The target is the spore coat protein of Butyricicoccus pullicaecorum.

Target sequence: MDYALYDKVQAELGMIADVYGKECKNIIDSACNDPVMRDALLDLTKATQNALNQLAGCISESLIASSK

Starting binder: SSKLFEVFGFILNGYDKPLSEIYELLIKEMGEEEAYDALSNAIRQFGVEKIFNNFEKMLERLKKYFSKEEYEKLLKEIKEGKKKWKKELYKISQ

In silico complex, binder last:
Amino acid sequence: MDYALYDKVQAELGMIADVYGKECKNIIDSACNDPVMRDALLDLTKATQNALNQLAGCISESLIASSK
Amino acid sequence: SSKLFEVFGFILNGYDKPLSEIYELLIKEMGEEEAYDALSNAIRQFGVEKIFNNFEKMLERLKKYFSKEEYEKLLKEIKEGKKKWKKELYKISQ
Repeated sequence: MDYALYDKVQAELGMIADVYGKECKNIIDSACNDPVMRDALLDLTKATQNALNQLAGCISESLIASSK
Repeated sequence: SSKLFEVFGFILNGYDKPLSEIYELLIKEMGEEEAYDALSNAIRQFGVEKIFNNFEKMLERLKKYFSKEEYEKLLKEIKEGKKKWKKELYKISQ
């Protein structure tokens, strides 16, 4: 049974998505002074993080299906 | 502006790093063949369009802030990324 692997993969994928979001936010904060442009780029960053988290869910479902 | 173009490009191109790290993790935990199958199945189920549709939508929202040349280059990069990921999915489905 692969519950430990599942938990490990979920935790690590979540951290990878968080690091990506933090890196993008840091670049946006340092490079964009226009609030309209900054808000749009932060929205894009959040949507991309959500997409990475959704992909992590799909990977986890694939892992469970394969192990059974 | 050139700053916006650089930041948008960073976000668009930086997506590959999380995917590479995910793939390396899966290889470590289950081996290359199984990792490839799991990631490929997940991409097929997830649908590549969600990621690149978000980039296209945001590019259109910010269109007035880009020169014609910047807009066209970013749009090309988004379409090429979508094609790359569809190619990987097609290889697996064969």

Nothing here is measured; all structures and binding effects are computed predictions.

Once L4F and I22Y are made in the binder's first helix, the predicted interaction is severely undermined. In the starting design, Leu4 rests against target Met37 and Leu41, and Ile22 against target Leu13. The variant cannot be placed reliably on the target, so its contacts cannot show which mutation is responsible. The starting design remains the current lead.

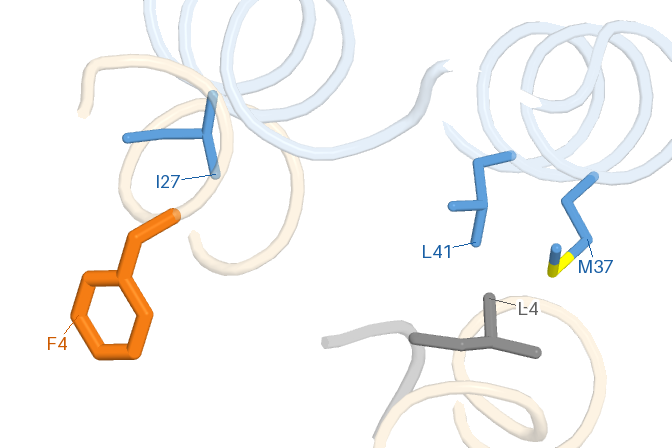
L4F overlaid on the earlier pose, with the old side chain gray, the new one orange, and target Ile27, Met37 and Leu41 blue. Only one of the repeated predictions is pictured each time, with dashes for its possible hydrogen bonds; the text counts only contacts that most of the models share.

I22Y alone is predicted to make the binder stick more tightly. The tyrosine keeps the contact with target Leu13, extends to Ile16, Leu52, Leu55 and Ala56, and hydrogen bonds to the backbone of target Leu52. Its ring appears to fill a hydrophobic space that isoleucine cannot span. This variant becomes the current lead, and the comparison implicates L4F in the preceding loss, perhaps through crowding.

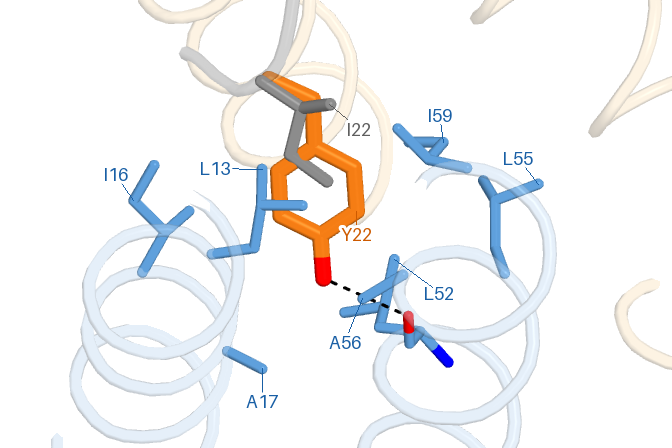
I22Y among target Leu13, Ile16, Leu52, Leu55 and Ala56.

Carrying L39Q in the second helix and M58L in the third, the binder is expected to bind far less readily. Binder Leu39 normally meets target Ile59, while Met58 lies against target Ala40 and Leu44. No dependable bound arrangement emerges for the variant. Either a polar amide at a hydrophobic contact or a branched replacement for flexible methionine could be at fault.

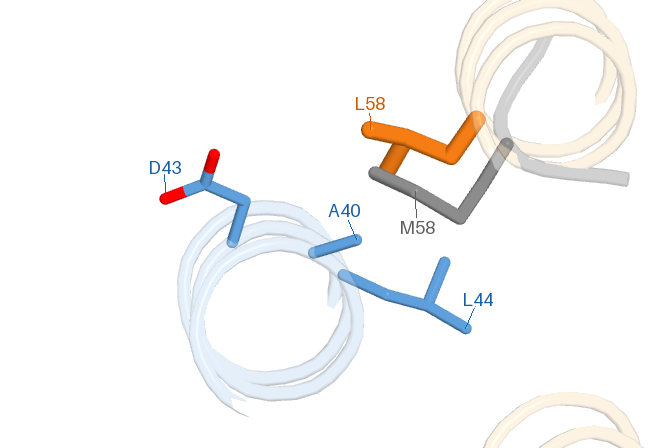
M58L beside target Ala40, Asp43 and Leu44.

For F46E, in the second helix, the model expects binding to fall sharply. The phenylalanine covers target Ala51, Gln54 and Leu55, whereas the glutamate variant finds no convincing position on the target. Exchanging a broad nonpolar ring for a charge that is costly to bury is the likely cause.

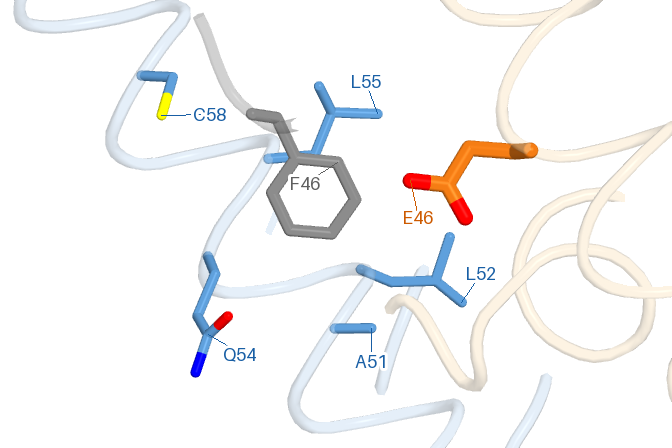
F46E overlaid on the earlier pose, near target Ala51, Gln54, Leu55 and Cys58.

The A42Y variant gives a large loss in predicted affinity. Binder Ala42, a helical turn from Phe46, fits against target Cys58 and Ile59. With tyrosine there, the placement of the binder becomes uncertain, plausibly because the helices approach too closely to admit a ring.

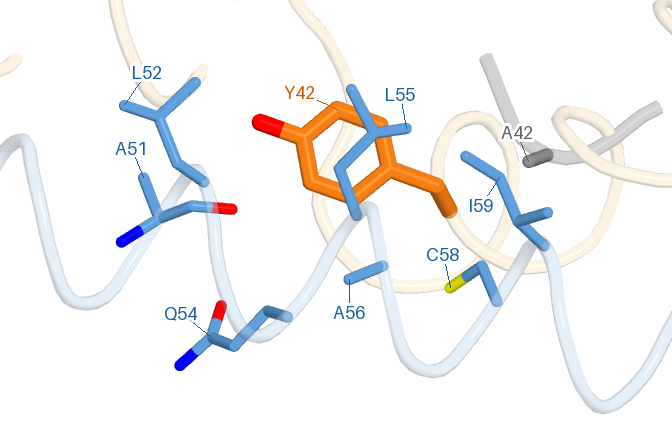
A42Y overlaid on the earlier pose, near target Leu55, Cys58 and Ile59.

Once P18A is made in the first helix, the modelled interaction is greatly strengthened. Proline touches target Tyr20 and Leu52, and alanine retains only Leu52. Elsewhere, however, binder Tyr15 gains contact with target Thr48 and Leu52, and binder Phe55 with target Thr48, although the salt bridge from binder Lys17 to target Glu23 disappears. Proline constrains the backbone and lacks an amide hydrogen, so its removal may let the helix settle more favorably. The current lead now carries I22Y and P18A.

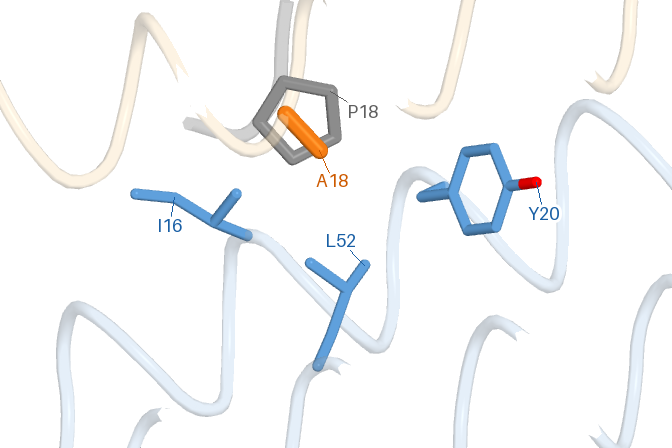
P18A with target Ile16, Tyr20 and Leu52.

Together, L25V in the first helix and F55H in the third are predicted to make the binder stick less tightly. Valine preserves the leucine's contacts with target Glu12 and Leu13. Histidine stays against target Leu44 but replaces the phenylalanine's packing against target Thr48 with a hydrogen bond. Even with a new salt bridge between binder Lys28 and target Glu12, the pair falls short, and this variant alone cannot apportion the loss.

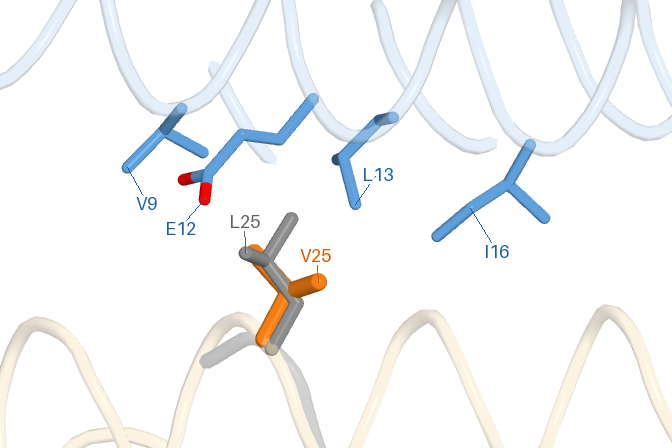
L25V with target Val9, Glu12, Leu13 and Ile16.

With Y15F in its first helix, the binder is expected to bind about as before. Either ring contacts target Tyr20, Thr48 and Leu52, suggesting that the hydroxyl contributes little. The current lead keeps its tyrosine.

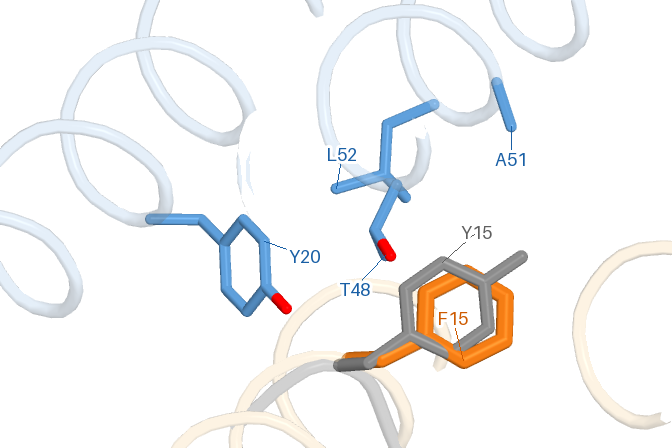
Y15F with target Tyr20, Thr48, Ala51 and Leu52.

For F55H alone, the model expects binding to fall. Histidine again keeps the contact with target Leu44 and trades packing against target Thr48 for a hydrogen bond. This mutation is thus sufficient for a loss without L25V. The site seems to prefer a larger, nonpolar ring, since a hydrogen bond need not repay the cost of removing histidine from water.

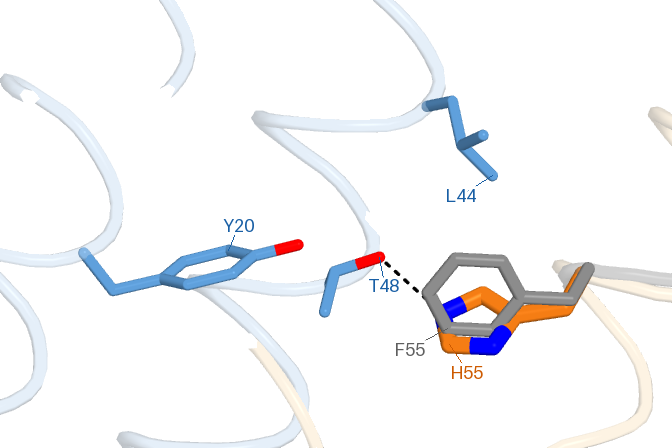
F55H with target Tyr20, Leu44 and Thr48.

The N41K variant roughly matches the current lead in predicted affinity. In the second helix, the asparagine only grazes target Ser62, and the longer lysine merely brushes Ser62 and Ser66. Both polar side chains probably remain mostly in solvent, and the mutation is not retained.

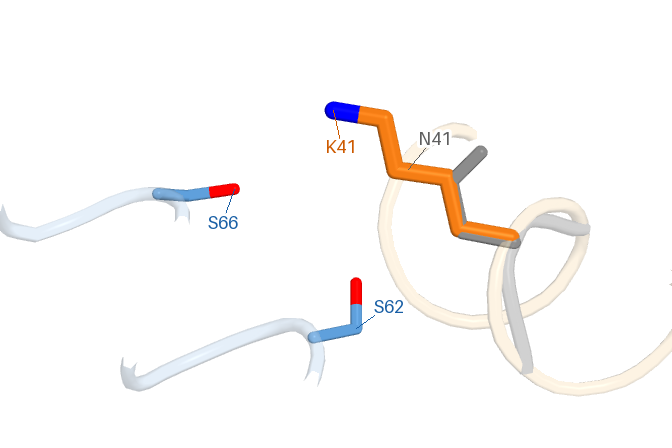
N41K near target Ser62 and Ser66.

Once A38V and Y65F are made, the predicted interaction is strengthened. In the second helix, binder Ala38 scarcely reaches target Ser62 and Leu63, whereas valine nestles against Leu63 and hydrogen bonds through its own backbone to Ser62. In the third helix, either ring at position 65 contacts target Met37. The added packing makes valine a plausible contributor, but neither mutation is tested alone. Both join the current lead.

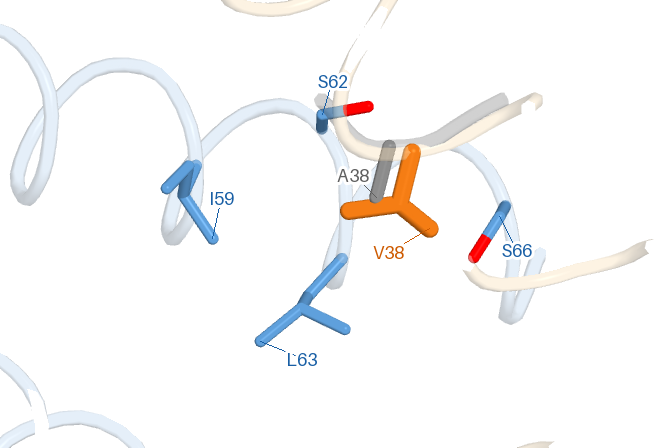
A38V with target Ile59, Ser62, Leu63 and Ser66.

Put simply, F55S is predicted to make the binder stick far less tightly. Where phenylalanine spans target Leu44 and Thr48, serine hardly reaches Leu44. Binder Val7, Tyr15 and Leu19 also lose contacts, although Ile43 and Ile51 gain some. Taken with the milder loss for histidine, this suggests that position 55 needs nonpolar bulk, which may also help seat the first helix.

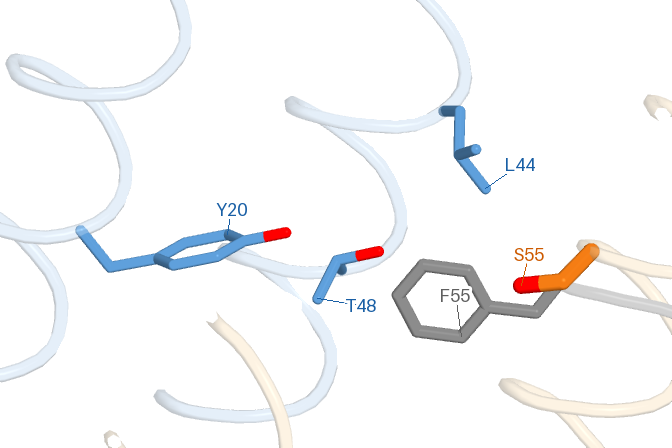
F55S with target Tyr20, Leu44 and Thr48.

Bearing K3Q in the first helix and E34Q in the second, the binder is expected to bind much as before. Before and after mutation, position 3 only skims target Ala31, and position 34 target Ser66. These peripheral charges appear dispensable, at least when removed together, and the current lead is unchanged.

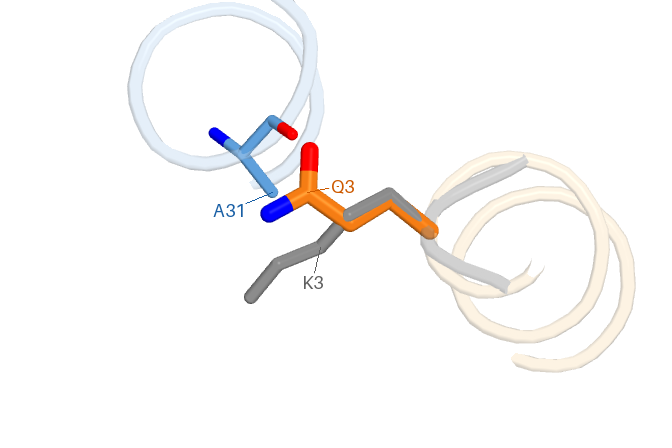
K3Q near target Ala31.

For Y22M, the model expects binding to fall steeply. Methionine still reaches target Leu13, Ile16 and Leu52, but gives up Leu55, Ala56 and Ile59, along with the hydrogen bond to the Leu52 backbone. Since isoleucine also fares worse than tyrosine, hydrophobicity alone seems insufficient here. The advantage probably lies in a rigid ring tipped with a hydroxyl, although these variants do not separate the two features.

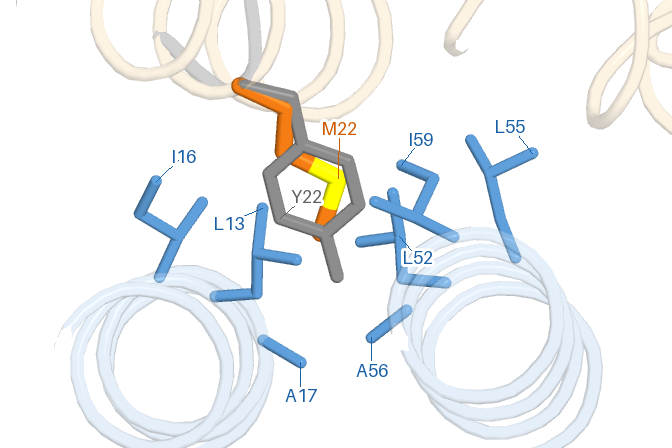
Y22M among target Leu13, Ile16, Leu52, Leu55, Ala56 and Ile59.

The variant combining E34V and I43S, both in the second helix, shows a loss in predicted affinity. Position 34 loses its faint contact with target Ser66, while position 43 stays marginally in touch with target Leu55. Nearby, binder Phe46 loses its packing against target Leu55 and Cys58, though Val38, Val48 and Ile51 of the binder gain contacts. The isoleucine may help support the binder's Phe46, but the effects of the two mutations cannot be separated, and neither is kept.

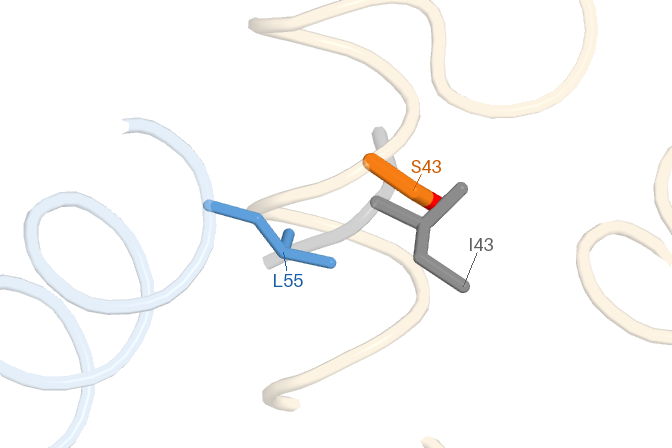
I43S near target Leu55.

Once K3F is made, the predicted interaction is preserved at about the level of the current lead. The lysine, near the start of the first helix, only brushes target Ala31. Phenylalanine instead lies against target Cys32, while binder Val7 loses its contact with that same residue. One contact apparently substitutes for another, and the mutation is not adopted.

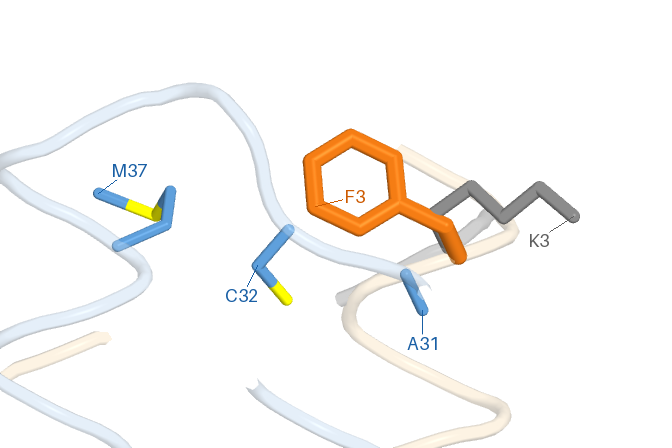
K3F with target Ala31, Cys32 and Met37.

The best design overall carries P18A, I22Y, A38V and Y65F. It has a confidently modelled interface and is predicted to bind far better than the starting design.

Final binder: SSKLFEVFGFILNGYDKALSEYYELLIKEMGEEEAYDVLSNAIRQFGVEKIFNNFEKMLERLKKFFSKEEYEKLLKEIKEGKKKWKKELYKISQ

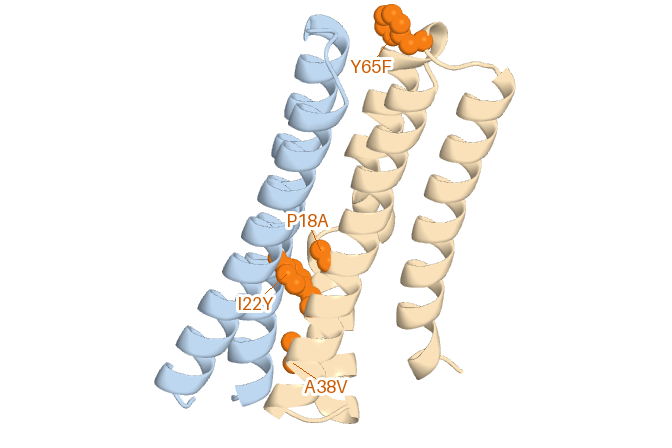
The final complex, with the target pale blue, the binder pale orange, and the side chains changed by P18A, I22Y, A38V and Y65F as orange spheres.

Against this target, the predictions favor a broad, mostly hydrophobic face with side chains sized to each site. Aromatic binder residues carry much of it: Tyr22 bridges target Leu13 and Ile16 to the stretch from Leu52 to Ile59 and adds a hydrogen bond to the target backbone, Phe46 covers target Ala51 and Leu55, and Phe55 covers target Leu44 and Thr48. At binder position 15, tyrosine and phenylalanine serve about equally. Alanine is favored over proline at 18 and over tyrosine at 42, and valine at 38 is favored in combination with phenylalanine at 65.

The predictions argue against polar or charged replacements for binder Phe46 and Phe55, against isoleucine or methionine at 22, and against a bulky ring at 4 or 42. Binder Leu39, Met58 and Ile43 are prudent to retain, although the evidence comes only from paired mutations. The changes tried at the peripheral positions 3, 34 and 41 bring no predicted gain, and a new hydrogen bond appears a poor trade when it costs well-fitted nonpolar packing.